Client: Which surface does this minibinder cover on its target, a Flavobacterium IPExxxVDY family protein?

Target: MMLHKLQFDDFDEPVFHAFAIHTTIEPYRLSFFLNEKLQIHLKPNDKGFEAVFKKEIRTFTGYSYHNEDTDEIFDLVKNSQTFIETLKPAANSLFNDSIEWRSAKMYLVPEFKKADYILRIENAAQAPEELAEKIKTIPTTTFVQLLNVDELKSKNNLIFY

Starting binder: DKLFDELEERATDEEVAEIYKNAWEVVDGLKEGKSLAEALSGPYTEEEKEMIEDVMMRLLKLL

Backbone model:
Amino acid sequence: MMLHKLQFDDFDEPVFHAFAIHTTIEPYRLSFFLNEKLQIHLKPNDKGFEAVFKKEIRTFTGYSYHNEDTDEIFDLVKNSQTFIETLKPAANSLFNDSIEWRSAKMYLVPEFKKADYILRIENAAQAPEELAEKIKTIPTTTFVQLLNVDELKSKNNLIFY
Amino acid sequence: DKLFDELEERATDEEVAEIYKNAWEVVDGLKEGKSLAEALSGPYTEEEKEMIEDVMMRLLKLL
């Protein structure tokens, strides 16, 4: 089984910008406003966004758009998501209602825990300053912050498989 | 955004997110050549169909 990504990772590094977006609006509403302001077509991504945390794959939900003419890729993802983990009972233990679980809150960019969303743009045709100005026109109160991706310790969380 | 305000009076945020997703699926179906009736053939209540159609119409204006 030859996975194309495994054979060519050393030749092409992804080029992307990442914005932290601070807003109280709902994800579907933010997705729609971004479509209007950036002239793109974000829609729910049924596959999700797979990120690797300490040998585990976590799938984040969000919205994506791939412009096949320009190869621009837009990904809108919540910066945090709560995952439910069930603890397995000890072997040969009781089999009634002693089911244990715990929740784990995971961040794509834990350096910026107050960010509500990450907008990741691969192969952007517009300068990041121009993109930020358009995003700021969204009528709700939204702070937009361009992240310095090269300085993020969490940079690998933004490489989606 | 008047559209989303009206939807949120009738449904939870999770339900509105599902309506939004279903509206995109209807739009994709229309682009593939389905009739509106075929694209809306899911197990929706009449109220859900109304909400899906409202969002679909707004998405078509965007496109």
């Amino acid at each position: 089984m030859m996975l194309h990504k495994l054979q060519f990772d050393d030749f092409d590094e992804p080029v992307f910008h990442a914005f932290a977006i601070h807003t109280t609006i709902e994800p579907y509403r933010l997705s729609f406003f971004l479509n209007e302001k950036l002239q793109i077509h974000l829609k729910p991504n049924d596959k999700g966004f797979e990120a690797v945390f300490k040998k585990e794959i976590r799938t984040f939900t969000g919205y994506s758009y791939h412009n096949e003419d320009t190869d621009e890729i837009f990904d809108l993802v919540k910066n945090s998501q709560t995952f439910i983990e069930t603890l397995k009972p000890a072997a040969n233990s009781l089999f009634n209602d002693s089911i244990e679980w715990r929740s784990a809150k995971m961040y794509l960019v834990p350096e910026f825990k107050k960010a509500d969303y990450i907008l990741r743009i691969e192969n952007a045709a517009q300068a990041p300053e121009e993109l930020a100005e358009k995003i700021k026109t969204i009528p709700t109160t939204t702070f937009v912050q361009l992240l310095n991706v090269d300085e993020l310790k969490s940079k690998n969380n933004l490489i989606f498989y | 955004d008047k559209l989303f305000d009206e939807l949120e009076e009738r449904a939870t945020d999770e339900e509105v997110a599902e309506i939004y997703k279903n509206a995109w699926e209807v739009v994709d179906g229309l682009k593939e050549g389905k009739s509106l009736a075929e694209a809306l053939s899911g197990p929706y209540t009449e109220e859900e169909k109304e909400m899906i159609e409202d969002v679909m119409m707004r998405l078509l204006k965007l496109l």

Consultant: It covers a target helix bearing Y28, R29, F32, F33, N35 and E36, plus E26, the loop from I40 to D46, and Y63 on a strand. All structures and binding effects here are model predictions, with no assay behind them.

Client: As a first step, what is the net effect of swapping in D1V, E9A and D13P?

Consultant: A predicted gain, making this the running best. V1 keeps contact with target F33 but loses a backbone hydrogen bond to R29, and A9 makes no lasting contact. P13 gives up a hydrogen bond to target Y28 and rests against E26. Removing an acid beside that acid may help, though no swap is tested alone.

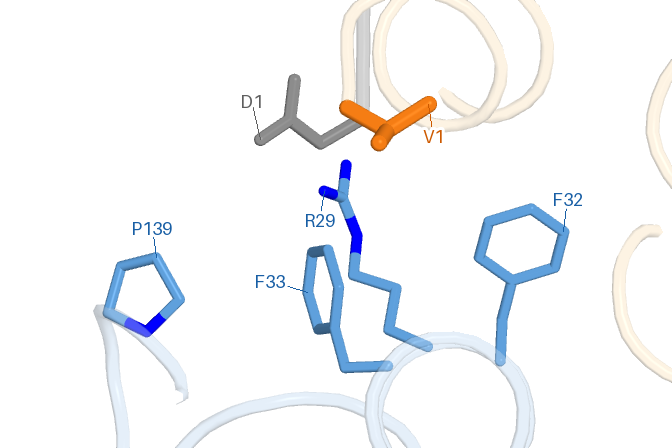
D1V near target R29, F32 and F33, with the old side chain gray, the new one orange and target residues blue. Here and below, any dashes link polar atoms that lie close in one sampled model; the text counts only contacts that most of the models share.

Client: How do F4L, D5N, K21H and L63A change binding?

Consultant: They sharply erode predicted binding. No reliable complex emerges, so only the old contacts offer clues. F4 lay against target Y28, R29 and F32, and L63 against H41. D5 and K21 formed salt bridges with target R29 and D46, which largely neutral replacements would struggle to keep.

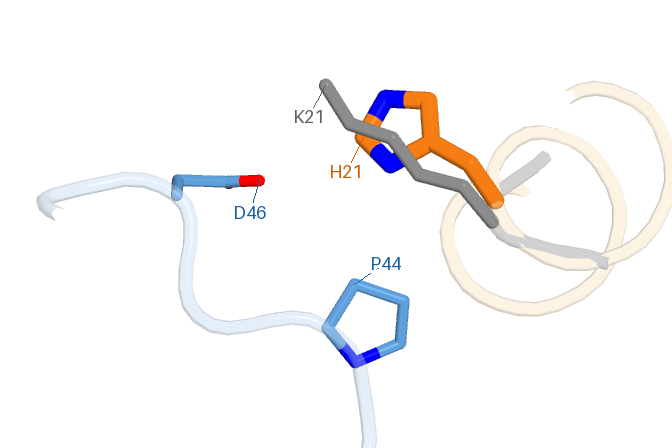
K21H overlaid on the earlier pose, by target P44 and D46.

Client: Can I order F4P, E8L and R58Y without losing binding?

Consultant: No, expect a large drop. The binder's placement becomes uncertain. Proline removes F4's ring and may disturb the first helix, while the other swaps remove the charges that paired with target R29 and E36.

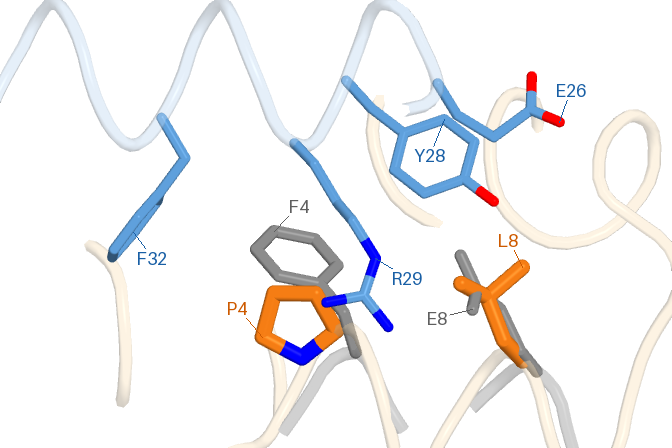
F4P and E8L overlaid on the earlier pose, near target Y28, R29 and F32.

Client: What is the net effect of V1A, V16Y and L62N?

Consultant: A large predicted loss, with no dependable pose. Alanine offers target F33 less surface, and tyrosine may crowd target Y28 where V16 fitted. Polar asparagine replaces a leucine that covered target F32, N35 and E36.

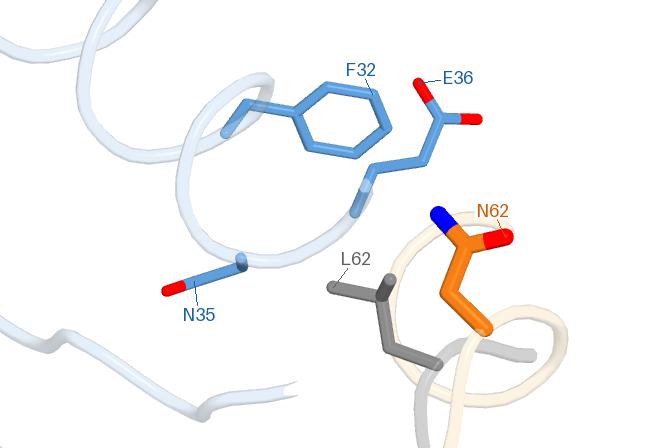
L62N beside target F32, N35 and E36.

Client: What do F4W, E8T, Y20F and W24F do?

Consultant: They greatly weaken predicted binding, and the binder docks differently. F24 leaves the target's H41 to P44 stretch for R29, F32 and F33, while F20 keeps only F32. W4 makes a backbone hydrogen bond to target E36, and T8 has no steady partner. Keeping rings aromatic does not guarantee the same fit.

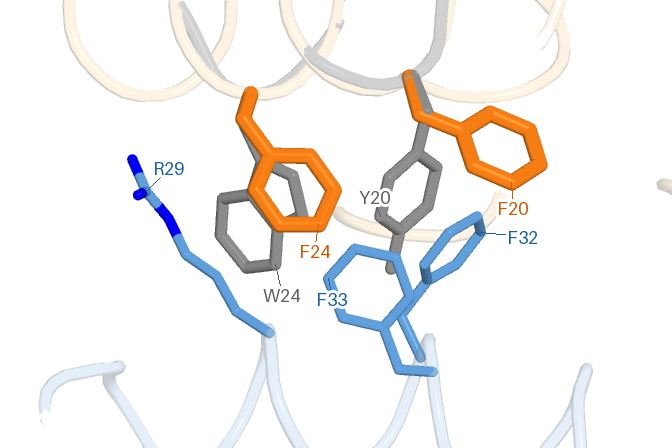
W24F and Y20F near target R29, F32 and F33, with the old binder overlaid on the new pose.

Client: Are V1F, Y20I and R58P safe to order?

Consultant: No, predicted binding drops. F1 only grazes target R29. Y20 spanned target Y28, F32 and Y63, whereas the shorter I20 reaches just Y28. P58 still meets target F32 but loses the E36 salt bridge, and binder L62 shifts from E36 to H41.

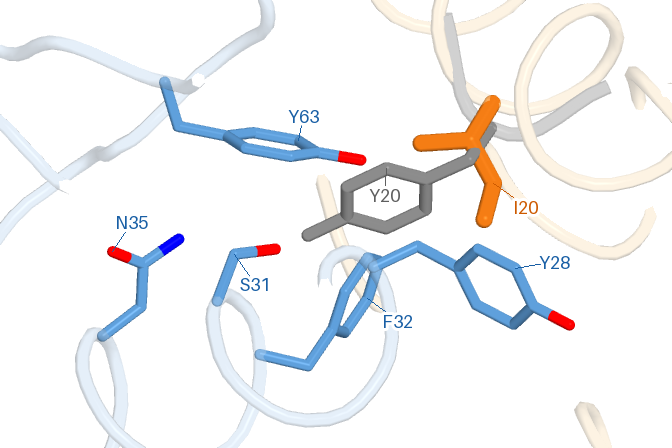
Y20I among target Y28, F32 and Y63.

Client: What is the net effect of V1S, E6Y, P13D and L62A?

Consultant: A large computed loss. S1 barely reaches the target, and Y6 makes no steady contact. D13 regains the hydrogen bond to target Y28 but puts an acid beside E26 again. A62 loses leucine's contacts with target F32, N35 and E36, plausibly leaving that patch uncovered.

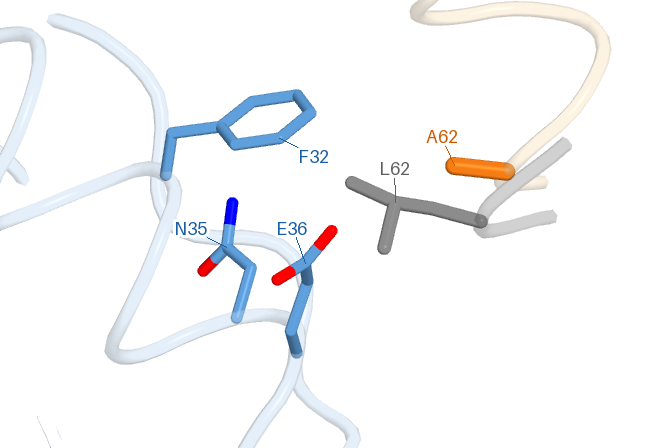
L62A by target F32, N35 and E36.

Client: How do E8D, K21V and L59N change binding?

Consultant: Predicted binding falls steeply, and no pose is trustworthy. Valine cannot replace K21's salt bridge to target D46, and asparagine is a poorer partner than leucine for target F32. D8 keeps the charge that paired with target R29, with less reach.

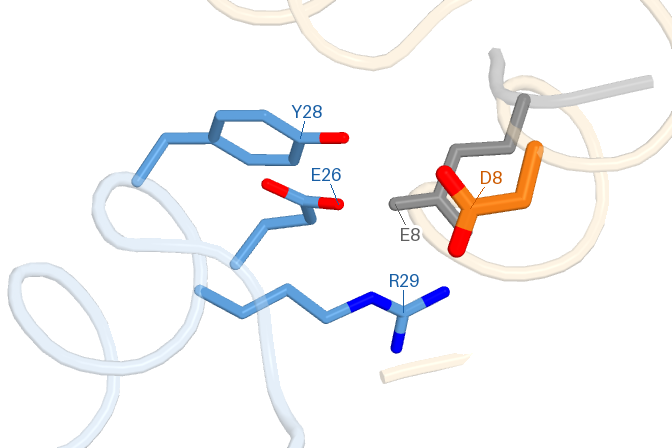
E8D overlaid on the earlier pose, near target E26, Y28 and R29.

Client: Can I order E8R, P13S, R58E and L63R without worry?

Consultant: No, binding is expected to fall far. The charge reversals remove salt bridges to target R29 and E36. R8 only brushes target E26, and S13, E58 and R63 hold no lasting contacts.

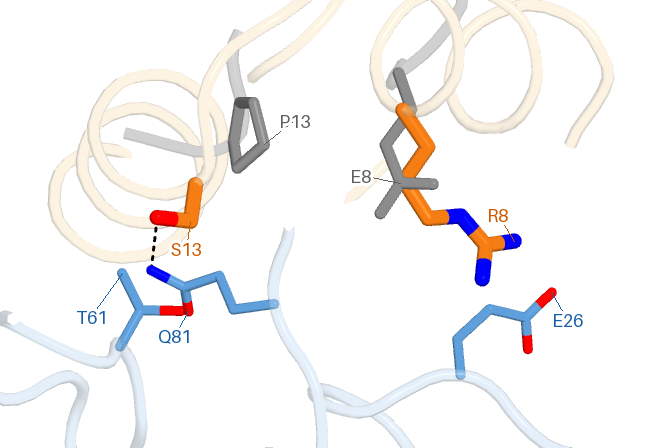
E8R and P13S with target E26, T61 and Q81, the old binder overlaid on the new pose.

Client: What is the net effect of V1S, P13H, E25K and S35T?

Consultant: A predicted gain, so all four swaps enter the running best. H13 stays against target E26, S1 makes only faint contact, and T35 has no steady partner. K25 scarcely reaches target D46, but replaces an acid that sat near it. Relieving that repulsion is a plausible, unisolated cause.

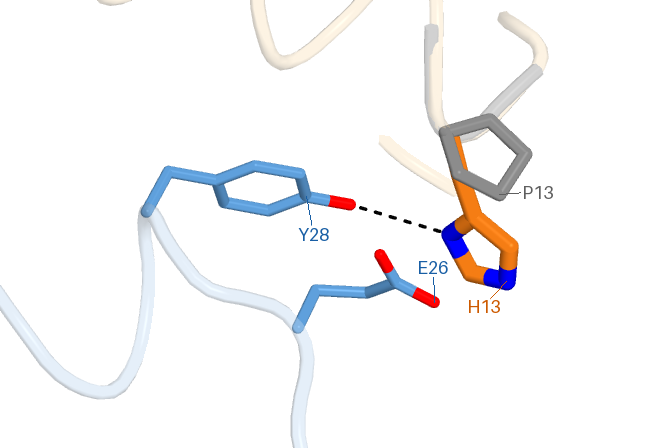
P13H next to target E26 and Y28.

Client: What do D5S, E8K and L62I do?

Consultant: They severely erode predicted binding, leaving the pose unresolved. Both acids that paired with target R29 disappear, and lysine could repel it. Isoleucine also changes the shape presented to target N35 and E36.

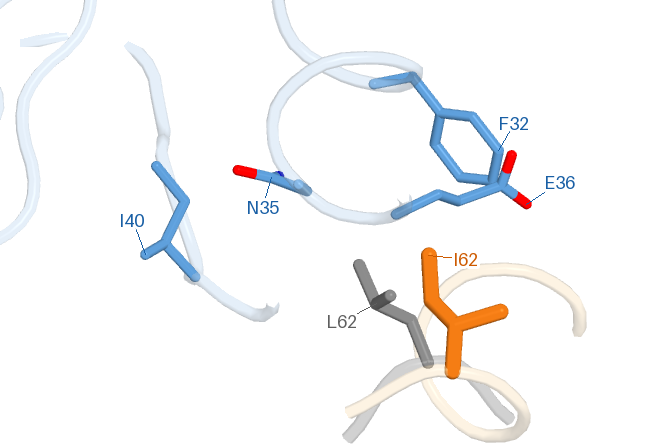
L62I overlaid on the earlier pose, by target F32, N35 and E36.

Client: Would F4E, Y20W and K21M preserve binding?

Consultant: No, a large drop is predicted, with no reliable placement. E4 puts a charge where a ring met target Y28 and F32, and W20 may be too bulky between them. M21 cannot form the salt bridge to target D46.

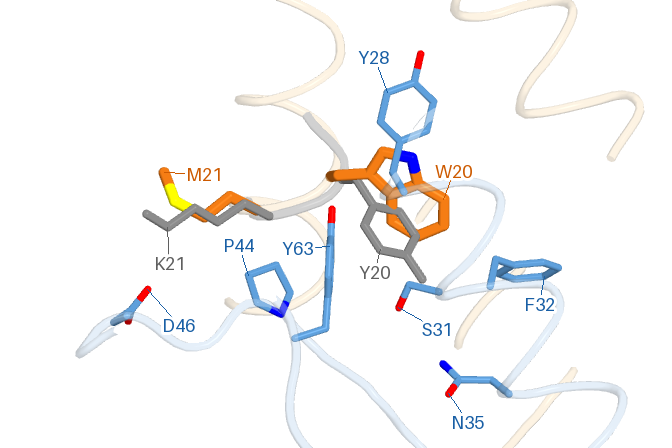
Y20W and K21M overlaid on the earlier pose, near target Y28, F32, D46 and Y63.

Client: What is the net effect of W24R, R58Y, L59V and L62Q?

Consultant: A large predicted loss, without a credible complex. W24's broad ring lay along target H41 to P44, where arginine would bring positive charge near K43. The other swaps alter the binder's fourth helix, which covered target F32, N35 and E36.

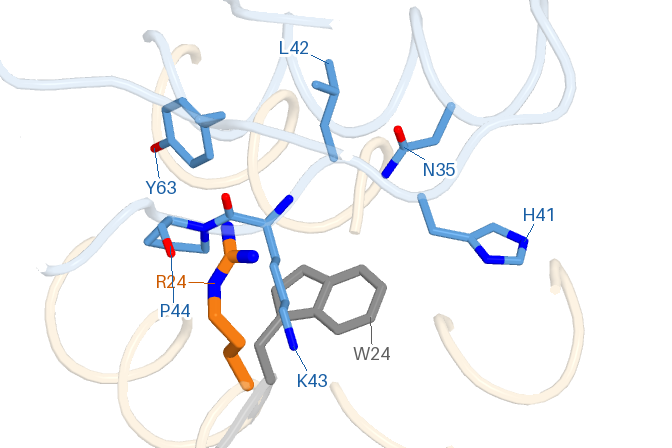
W24R overlaid on the earlier pose, along target H41, L42, K43 and P44.

Client: How do F4Y, D5H, K21V and R58H change binding?

Consultant: They cut predicted binding heavily, and the pose is uncertain. The side chains bridging to target R29, D46 and E36 are replaced together, so the extra hydroxyl on Y4 cannot be judged separately.

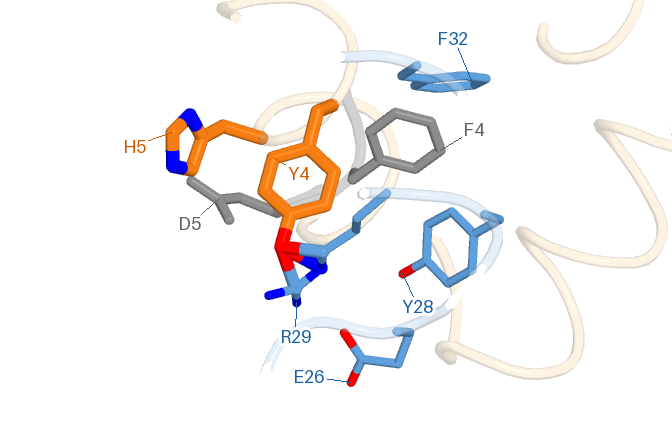
F4Y and D5H near target Y28, R29 and F32.

Client: Can I order D5F, A17D and Y20L without losing binding?

Consultant: No, expect a large drop. D17 gains a hydrogen bond to target Y63, but L20 loses contact with that residue and F5 only skims R29. Binder K21 also loses its bridge to target D46, and W24 slips off H41 and L42. One new bond apparently cannot repay those losses.

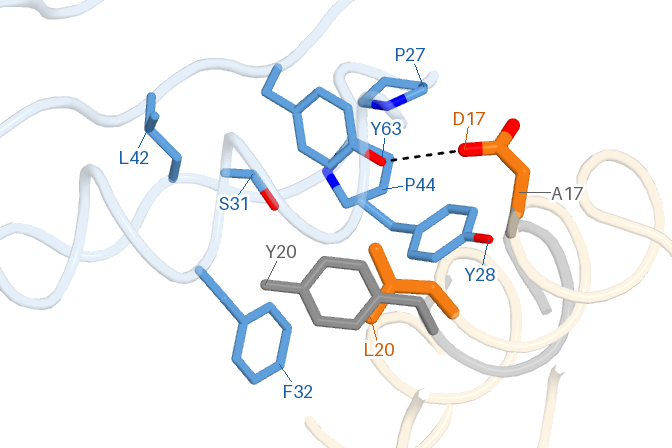
Y20L and A17D among target Y28, F32 and Y63.

Client: What is the net effect of E8R, H13D, D28E and R58E?

Consultant: About none in the prediction, so the running best stays. R8 trades target R29 for a salt bridge with E26, and D13 hydrogen-bonds to Y28 despite the nearby acid. E28 keeps the bridge to target K43 and adds packing. E58 still touches target F32, though the bridges to E36 and D46 go. Both charge reversals fared badly earlier, so their effect seems to depend on the accompanying swaps.

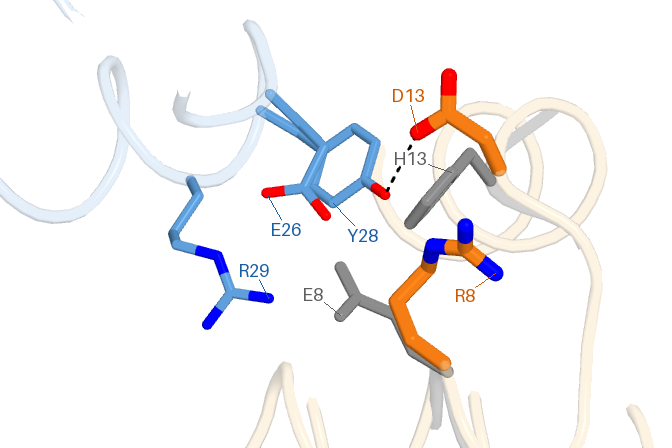
E8R and H13D by target E26, Y28 and R29.

Client: What do D5S, E8D and L62I do?

Consultant: They greatly reduce predicted binding. S5 loses its bridge to target R29. D8 keeps its bonds to target Y28 and R29 but sits near the like-charged E26. I62 touches the target only lightly, and a new hydrogen bond from binder Y20 to target S31 does not appear to compensate.

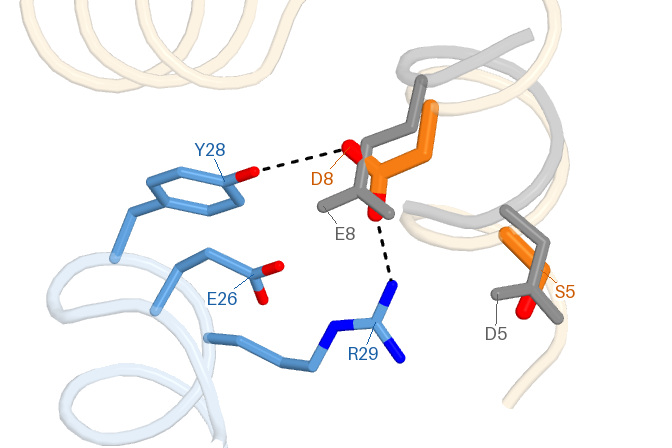
E8D and D5S near target E26, Y28 and R29.

Client: Which design comes out best overall?

Consultant: The one from the tenth step, with a confidently modelled interface and better predicted binding than the start. It carries D1S, E9A, D13H, E25K and S35T.

Final binder: SKLFDELEARATHEEVAEIYKNAWKVVDGLKEGKTLAEALSGPYTEEEKEMIEDVMMRLLKLL

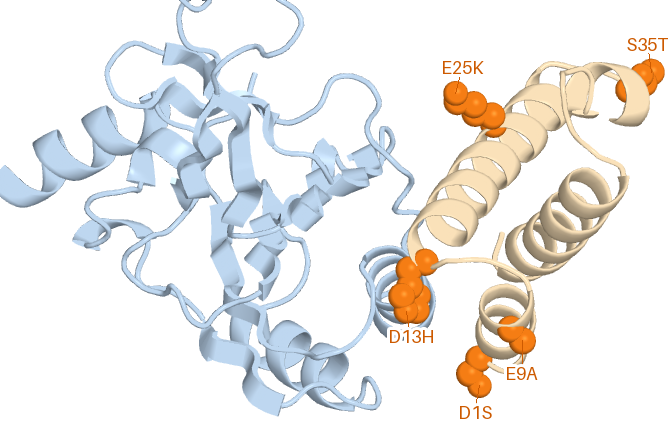
The final complex, target pale blue and binder pale orange, with changed side chains as orange spheres.

Client: What does this target want from a binder?

Consultant: The predictions favor keeping the aromatic core: binder F4 and Y20 against target Y28 and F32, and W24 along H41 to P44. Binder V16 and A17 fit beside target Y28, while leucines 59, 62 and 63 cover target F32, N35, E36 and H41.

Around that core, they favor binder acids at 5 and 8 for target R29, an acid at 28 for K43, and bases at 21 and 58 for D46 and E36, though the pairings at 8 and 58 can be traded. Avoid reshaping the core or stripping several salt bridges, and be wary of uncompensated acids at binder 13 and 25, near target E26 and D46. Since swaps always came in groups, each preference remains an inference.